# Antibody Fv variants against an HPt domain-containing protein

The target is an HPt domain-containing protein from Flavobacteriaceae.

Target sequence: MKEQAKLDYIDTIAGDDEVFRKKFIGILQSELPLEKAQYENNIVTGAYRAASENVHKIRHKINALGLDQSYEMAVQHESALRENDPSGHIPFMEVLDYMEYYLKTIRV

Starting Fv, numbered sequentially along each chain: VH: QVQLVQSGAEVKKPGASVKVSCKASGYTFTLYKMHWVRQAPGQGLEWMGAINPKSGSTKYAPRLQDRVTMTRDTSTSTVYMELSSLRSEDTAVYYCARNSSFDNDYWGQGTTVTVSS VL: DVVMTQSPLSLPVTLGQPASISCKSSQSVVVLDGWILLNWFQQRPGQSPRRLIYWASKRDSGVPDRFSGSGSGTDFTLKISRVEAEDVGVYYCMQYFRGRLTFGQGTRLEIK

In silico complex, binder last:
């Protein structure tokens, strides 16, 4: 069974503050597509140090969606990219695509 | 323009209650929590609690939870804080505040409550 | 249950000199990269508190450039590069967590 995204972390931080919650989710929705595009470009151009910095930033969003297994994979991929090893690219893109899909299902 | 306007100063005797009002204008009242923060003379800021004006749901600081009640009236865009069984230690300036990590932060002008025999 | 601890509690400063105020939280307040639920407030004598810094490092509208915030994880700093007479007051760090506000004890800034 594939790992499922969830809002438990976001709800814990926001409590019953609906404006806070909507803005948190809105930041994820607006930033992830841009960060994904930056990461992809850095992979395509061989800029693996820059790609690792993209992965580092995106890890916070993976954590925010409670994707614990994907978070650990992202840590490994970030480390590998610092050693010029892009082998984790395909599984990482699958996580990003799923996150983007999941976030589009959330009404804010 | 967002404004939080509080009721005037109060002088109370120990054992009485005080009810301070905070009227909000310039924004959608029900979208933002309202916090109450007090400050005794020469002391720091103490969070008392908050109310969600849409639901009326409240959270109170544990130290005050037995004596504080927060309510609201959505028809007048007003929140209320009532503190009962007043003691001399409750002498303070009481503030309402619309706090936000994302939006501008707004505070009322403060209401001085003096508890003296 | 987040506890905010400020130091120093009293800060006498010579006009034109820098000032630095430390705030430590009992647990991390970092939520996203660049999004840190840590604010700094100024309270001038006789006035309501005024927010200076949000997200640990972003200046609020109308706040002079001499104010800056920095820090990560649990350790945060408010700096005033050149103290002016109008900076006299008490400075508070504050965090938002689970619908609660938690303030530091305050740092009283005075001109020597």
């Amino acid at each position: 069974m594939k790992e499922q995204a969830k809002l438990d972390y976001i709800d814990t931080i926001a409590g019953d503050d609906e404006v806070f919650r909507k803005k948190f989710i809105g930041i994820l929705q607006s930033e992830l597509p841009l960060e994904k595009a930056q990461y992809e470009n850095n992979i395509v151009t061989g800029a693996y140090r820059a790609a690792s910095e993209n992965v580092h930033k995106i890890r916070h969003k993976i954590n925010a969606l409670g994707l614990d297994q994907s978070y650990e994979m992202a840590v490994q991929h970030e480390s590998a990219l610092r050693e010029n090893d892009p082998s984790g690219h395909i599984p990482f893109m699958e996580v990003l695509d799923y996150m983007e899909y999941y976030l589009k299902t959330i009404r804010v | 323009q967002v404004q939080l306007v509080q009721s005037g100063a109060e002088v109370k005797k120990p054992g009485a209650s005080v009810k301070v009002s905070c009227k909000a204008s310039g924004y959608t009242f029900t979208l933002y929590k309202m916090h109450w923060v007090r400050q005794a003379p020469g002391q720091g800021l103490e969070w008392m609690g908050a109310i969600n004006p849409k639901s009326g749901s409240t959270k109170y600081a544990p130290r005050l939870q037995d004596r504080v009640t927060m309510t609201r009236d959505t028809s007048t865009s007003t929140v209320y804080m009532e503190l009962s069984s007043l003691r001399s230690e409750d002498t303070a300036v009481y503030y309402c505040a619309r706090n936000s990590s994302f939006d501008n932060d707004y505070w009322g002008q403060g209401t001085t409550v003096t508890v003296s025999s | 249950d987040v506890v905010m601890t400020q130091s120093p509690l009293s800060l006498p400063v010579t006009l034109g000199q820098p000032a630095s105020i430390s705030c430590k939280s009992s647990q991390s307040v970092v939520v996203l990269d660049g999004w840190i639920l840590l604010n700094w407030f100024q309270q001038r004598p006789g006035q309501s508190p005024r927010r200076l810094i949000y997200w640990a490092s972003k200046r609020d509208s109308g706040v002079p450039d001499r104010f800056s915030g920095s820090g990560s994880g649990t350790d945060f700093t408010l700096k005033i590069s050149r103290v002016e007479a109008e900076d006299v007051g008490v400075y508070y760090c504050m965090q938002y967590f689970r619908g609660r506000l938690t303030f530091g004890q305050g740092t009283r800034l005075e001109i020597k």

All structures and binding changes described here are computational predictions, not experimental observations.

## The first heavy and light loops

The first variant carries heavy L31M, in CDR-H1, where the leucine only grazes target V19. The mutation is predicted to be tolerated, without benefit, and the starting design remains the incumbent, the best design so far and the parent of the next variant. Methionine grazes V19 too, which suggests that either flexible hydrophobic side chain suits this marginal contact.

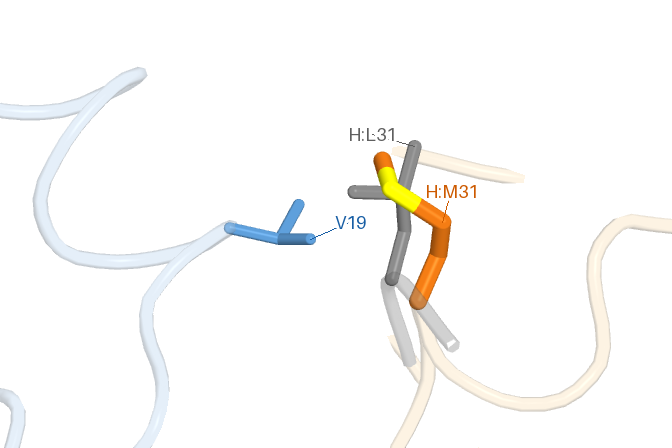
Heavy L31M is shown near target V19, with the old side chain in gray, the new one in orange and the target residue in blue. In every panel, a dashed line is a polar contact in that particular model; the discussion ignores those that don't recur across predictions.

Heavy L31W puts a large indole in place of the same leucine beside target V19. This variant is inferior by the score. The model cannot place it reliably, so poor accommodation of the rigid ring is only a possible explanation.

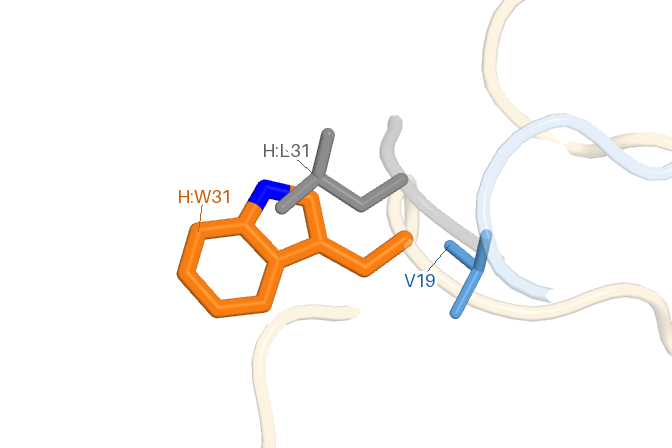
Heavy L31W is shown with target V19.

Light W35Y changes a CDR-L1 tryptophan that rests against target F20 and F24. The modelled interaction gets stronger, and the variant becomes the incumbent. Tyrosine lies against target I27 and E31 instead and hydrogen-bonds to E31, so its advantage may lie in pairing a ring with a hydroxyl where hydrophobic and acidic surfaces meet. Adjustments elsewhere may also contribute: heavy F102 gains contact with target F24, heavy K33 settles against target D16, and heavy N52 hydrogen-bonds to the D16 backbone.

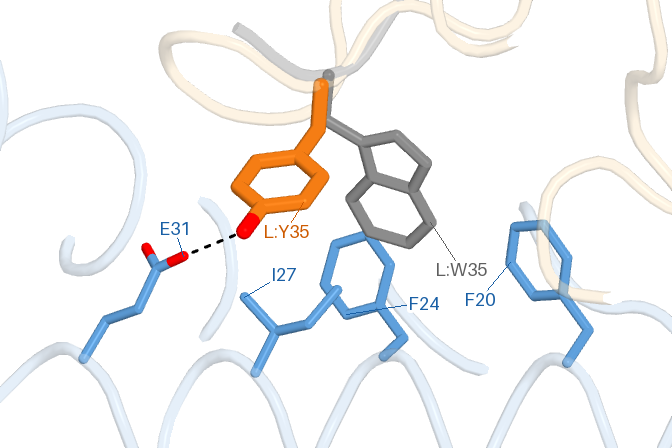
Light W35Y is shown with target F20, F24, I27 and E31.

## The third heavy and light loops

Heavy D103P alters a CDR-H3 aspartate that, in the incumbent, makes only glancing contact with target V19 and K23. The result is a large predicted loss. No dependable binding geometry emerges. Because the aspartate touches so little, the cause may be proline's restriction of the backbone next to heavy F102.

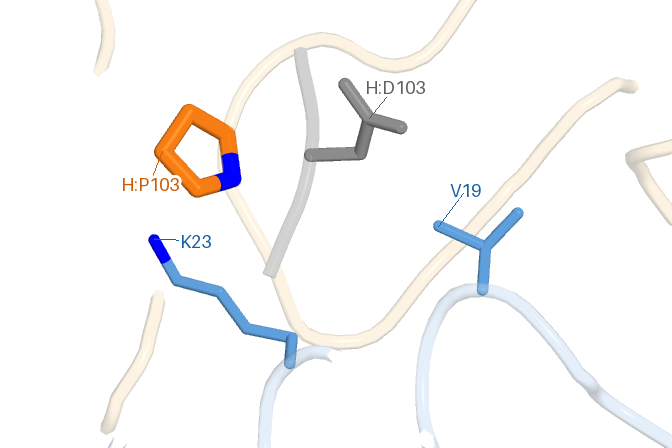
Heavy D103P is shown with target V19 and K23.

In CDR-L3, light R98L replaces an arginine that leans on target T12 and shares a main-chain hydrogen bond with target I13. The modelled interaction is essentially unchanged, and the mutation is not kept. Leucine retains the T12 contact without the hydrogen bond, suggesting that the positive charge brings little net benefit here.

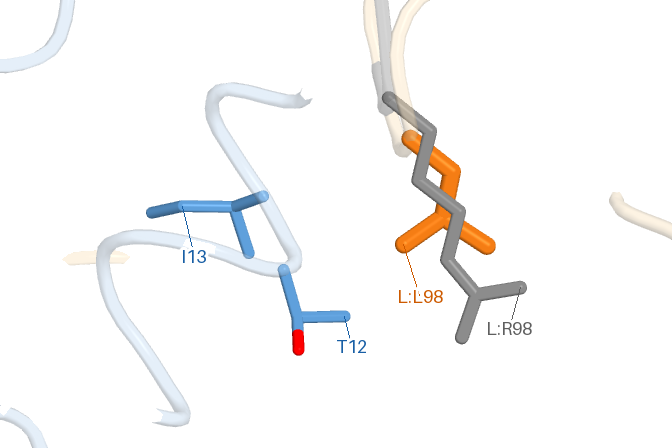
Light R98L is shown with target T12 and I13.

Light F97R introduces a charge at the neighboring position, where phenylalanine sits against target I13. It is predicted to be tolerated but no better, so the incumbent stands. Arginine only brushes I13, and heavy N52 loses its hydrogen bond to the target D16 backbone. These reduced contacts do not explain the neutral result.

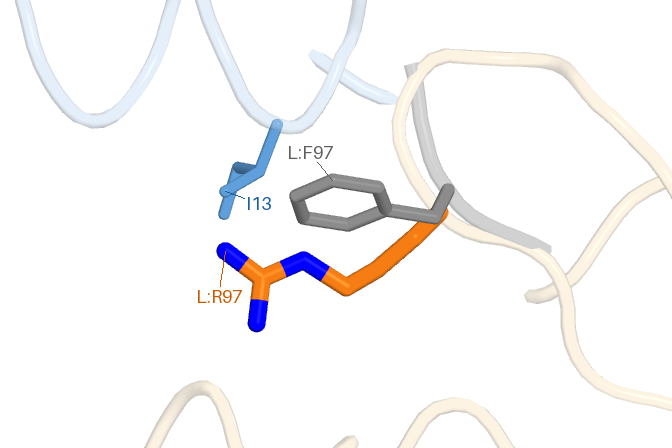
Light F97R is shown with target I13.

## Around the target helix bearing F20 and F24

Light W55V shrinks a CDR-L2 tryptophan that has no persistent contact with the target. The mutation is expected to hurt. Valine makes no lasting contact either, but heavy F102 loses its contact with target F24. The tryptophan may therefore support the interface indirectly by holding CDR-H3 in position.

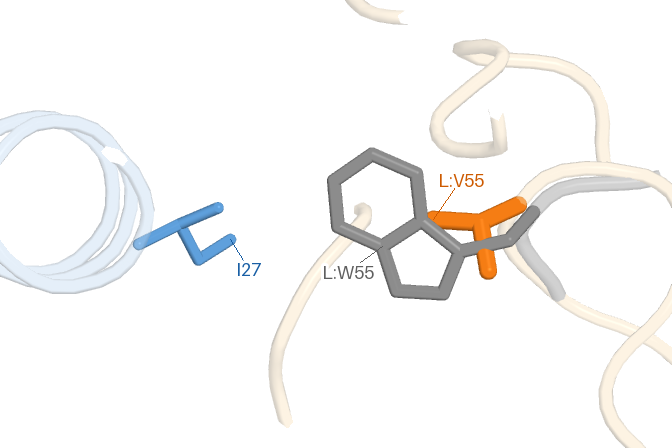
Light W55V is shown with target I27.

Light L37F enlarges a CDR-L1 leucine that contacts target F20. The modelled interaction weakens. Phenylalanine keeps F20 and also reaches target I13, so the contacts alone do not account for the loss. The ring may crowd a space that leucine already fills well.

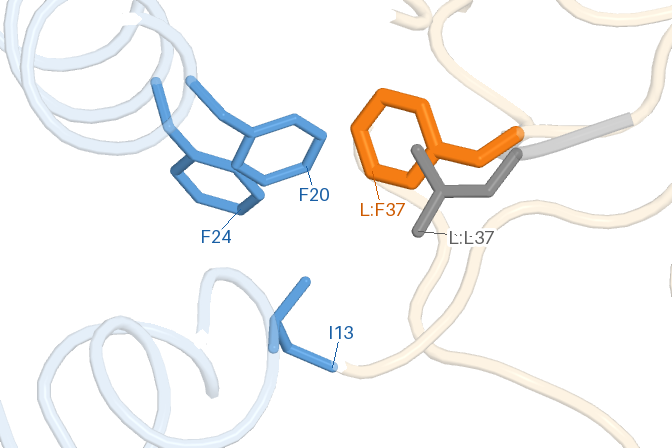
Light L37F is shown with target I13, F20 and F24.

Heavy F102D replaces the CDR-H3 residue that lies across target F20, K23, F24 and I27 and hydrogen-bonds to K23 through its backbone. The change is predicted to be damaging. Aspartate contacts only K23, forming a salt bridge, while light D33 gains a salt bridge to target K57. These charge pairs apparently cannot compensate for uncovering the hydrophobic face of the helix.

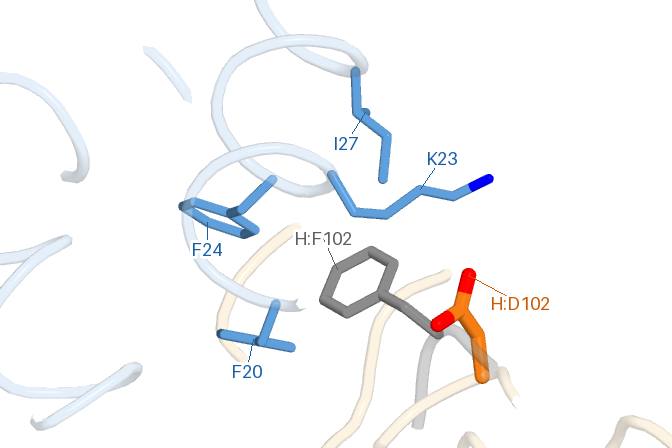
Heavy F102D is shown with target F20, K23, F24 and I27.

## The light chain near target I13, F24 and H60

Light F97W exchanges the phenylalanine against target I13 for a larger aromatic residue. The variant is superior by the score and becomes the incumbent, carrying light W35Y with it. Tryptophan contacts the same isoleucine, so no new partner explains the gain. Its broader ring may cover I13 more effectively, although the tolerance of arginine suggests that an aromatic residue is not essential here.

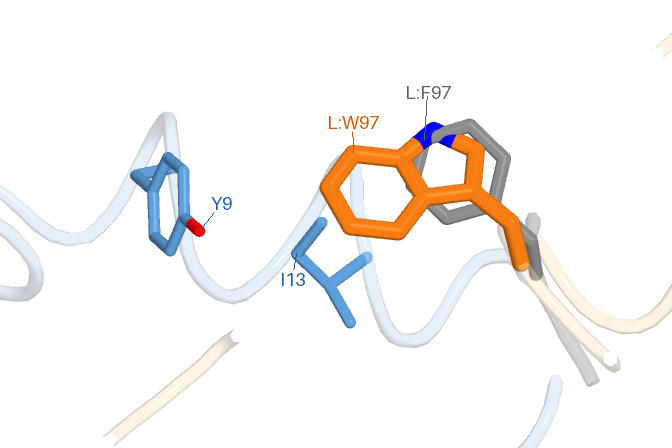
Light F97W is shown with target Y9 and I13.

Light V31L lengthens a CDR-L1 valine that nestles against target I13 and F24. This chemically conservative mutation is predicted to be severely damaging. The variant's placement on the target is uncertain, leaving no contacts to interpret. One possibility is that the site needs valine's compact, beta-branched shape.

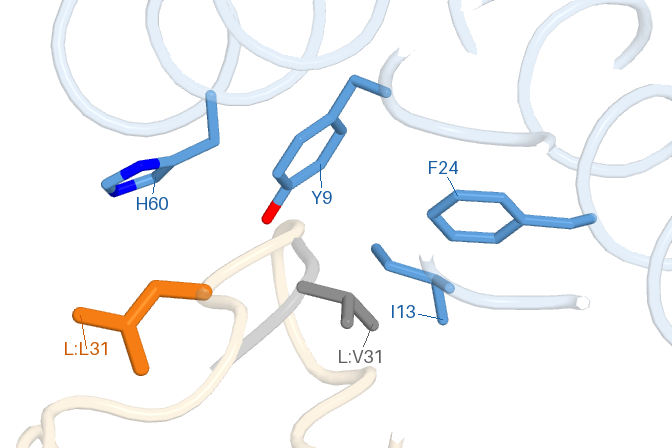
Light V31L is shown with target Y9, I13, F24 and H60.

The adjacent valine, which only skims target Y9 and H60, is replaced in light V30W. A predicted loss follows. Tryptophan makes fuller contact with H60, while light R98 trades its packing against target T12 for a hydrogen bond to the T12 backbone. The added bulk may shift the neighboring loops at a cost greater than the new contact repays.

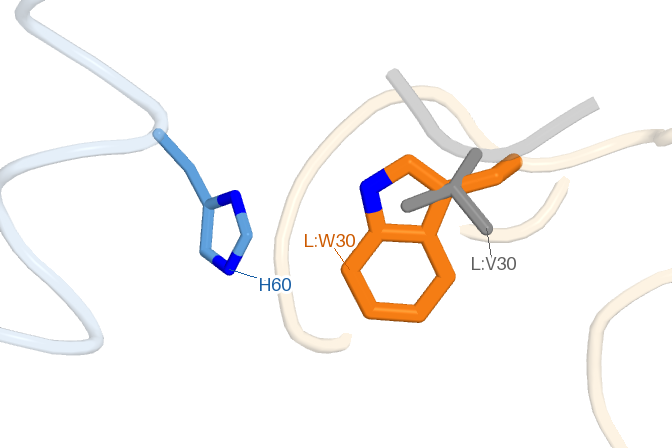
Light V30W is shown with target H60.

Light L32F alters a leucine lodged among target F24, L28, H60 and K61. By the score, the variant is inferior to the incumbent. Phenylalanine retains those partners and adds target I27 and A64, and light Y35 gains contact with target F24. The wider footprint does not explain the result, but a flat ring may fit this recess less comfortably than a branched aliphatic chain.

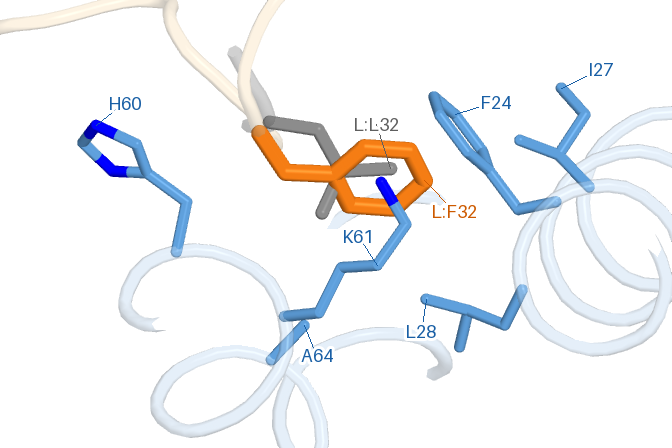
Light L32F is shown with target F24, I27, L28, H60, K61 and A64.

Light V31F places an aromatic ring where valine meets target I13 and F24. The modelled interaction gets weaker. Phenylalanine keeps both contacts and reaches target F20, while light W97 picks up target T12. Both larger replacements thus point to a preference for valine's shape, though size cannot be the whole reason, since leucine fares worse than the bulkier phenylalanine.

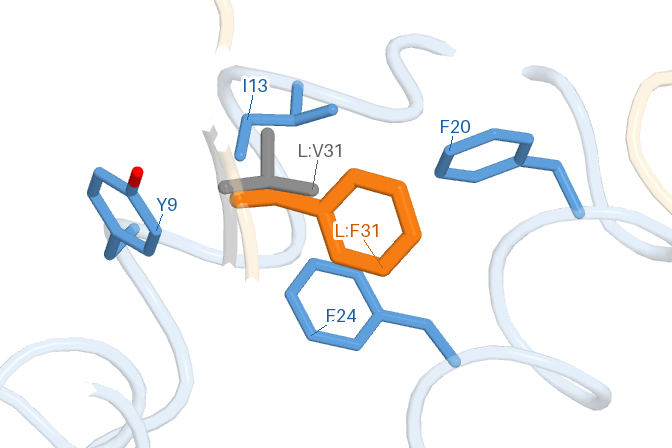
Light V31F is shown with target Y9, I13, F20 and F24.

## The light-chain tyrosines

Light Y35T substitutes threonine for the tyrosine that lies along target I27 and E31 and hydrogen-bonds to E31. It is expected to hurt greatly. The resulting complex is too uncertain for its contacts to be trusted. Threonine has a hydroxyl but probably lacks the reach to bring it to E31, and it lacks the aromatic surface that both tyrosine and tryptophan supply.

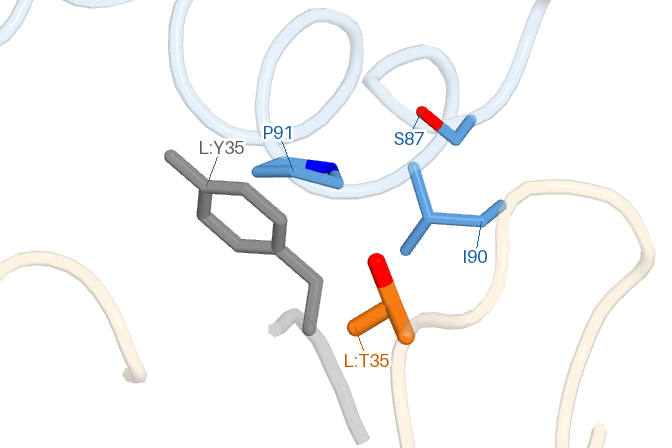
Light Y35T is shown with the old binder superposed on the new pose, alongside target S87, I90 and P91.

Light Y96F removes the hydroxyl from a CDR-L3 tyrosine that rests on target F20. There is no appreciable predicted gain or loss, and the incumbent keeps its tyrosine. Phenylalanine touches F20 only lightly, while light W97 gains contact with target Y9. The hydroxyl appears dispensable in this background.

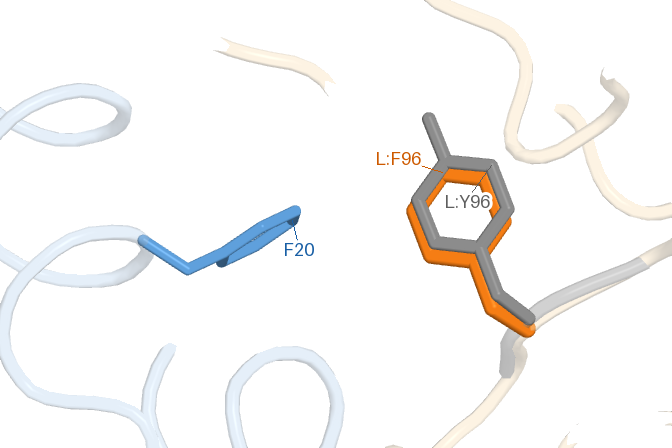
Light Y96F is shown with target F20.

## CDR-L3 beside target T12

Light R98A truncates the arginine that contacts target T12 and hydrogen-bonds, backbone to backbone, with target I13. The mutation is predicted to be strongly advantageous and joins light W35Y and F97W in the new incumbent. Alanine gives up the T12 contact but preserves the hydrogen bond. Light W97 now reaches target Y9, and heavy K33 loses its salt bridge to target D16 while gaining a hydrogen bond to the target G15 backbone. Since leucine also removes the charge and brings no gain, small size is the likelier cause, perhaps letting the loop settle more favorably against the target.

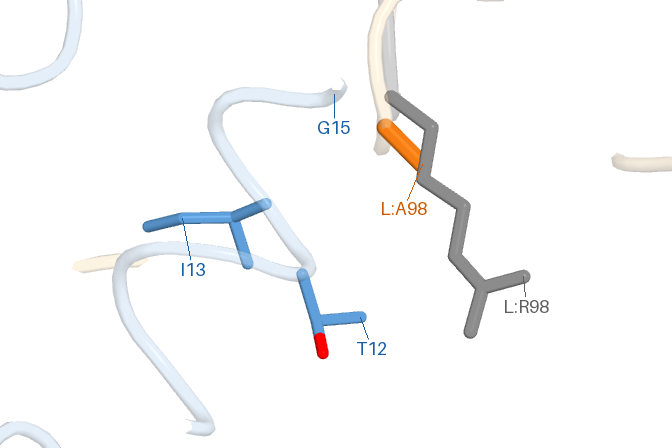
Light R98A is shown with target T12, I13 and G15.

Light A98F restores bulk where alanine contributes only the main-chain hydrogen bond to target I13. The modelled interaction becomes much weaker, and alanine is retained. Phenylalanine keeps the bond and regains contact with target T12. Heavy K33 returns from target G15 to its salt bridge with D16, light W97 loses target Y9, and light Y96 gains a hydrogen bond to target D17. This reversal of the changes seen with alanine supports the inference that a large side chain against T12 holds the interface in a less favorable arrangement.

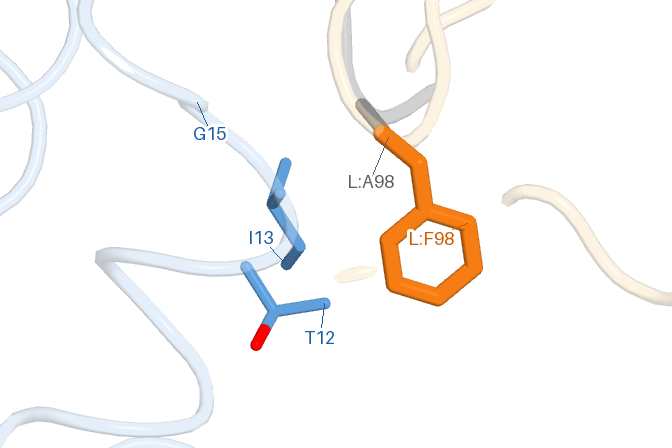
Light A98F is shown with target T12, I13 and G15.

## The interface as a whole

The best design overall carries light W35Y, F97W and R98A with an unchanged heavy chain. It is far superior to the starting design by the score, and its interface is predicted with confidence.

Final Fv: VH: QVQLVQSGAEVKKPGASVKVSCKASGYTFTLYKMHWVRQAPGQGLEWMGAINPKSGSTKYAPRLQDRVTMTRDTSTSTVYMELSSLRSEDTAVYYCARNSSFDNDYWGQGTTVTVSS VL: DVVMTQSPLSLPVTLGQPASISCKSSQSVVVLDGYILLNWFQQRPGQSPRRLIYWASKRDSGVPDRFSGSGSGTDFTLKISRVEAEDVGVYYCMQYWAGRLTFGQGTRLEIK

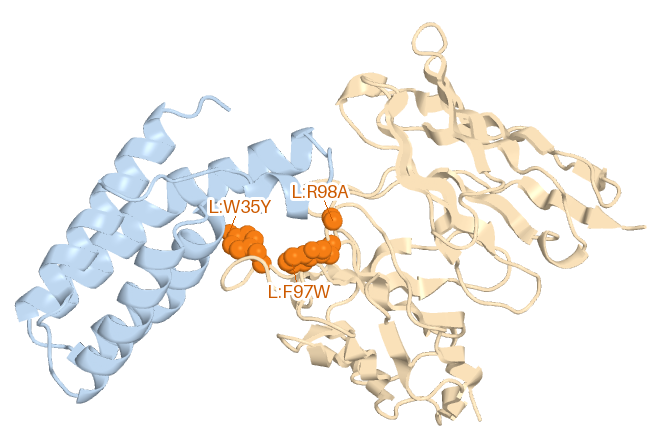
The final complex is shown with the target in pale blue, the binder in pale orange and the side chains that differ from the start as orange spheres.

The predictions favor a binder that covers the hydrophobic surface formed by target I13, F20, F24, I27 and L28 with side chains of closely matched shape. Heavy F102 supplies an aromatic ring for which a salt-bridging aspartate is a poor substitute. Light V31, L32 and L37 supply aliphatic contacts, and at each position phenylalanine touches more of the target yet weakens the modelled interaction.

Around this core, the predictions favor tyrosine at light 35, with its ring near target I27 and a hydrogen bond to E31, and tryptophan at light 97 against target Y9 and I13. At light 98 they favor a small residue, alanine, that keeps the backbone hydrogen bond to I13. The polar heavy K33 and N52 meet the target loop from G15 to D17, although neither is tested by mutation. Methionine at heavy 31 and phenylalanine at light 96 are predicted to be tolerated.

The changes to avoid, according to the model, are added bulk at light 30, 31, 32, 37 and 98, tryptophan at heavy 31, and a short side chain such as threonine at light 35. Proline at heavy 103 and valine in place of light W55 are also disfavored, so even residues that make little or no contact with the target can matter to predicted binding.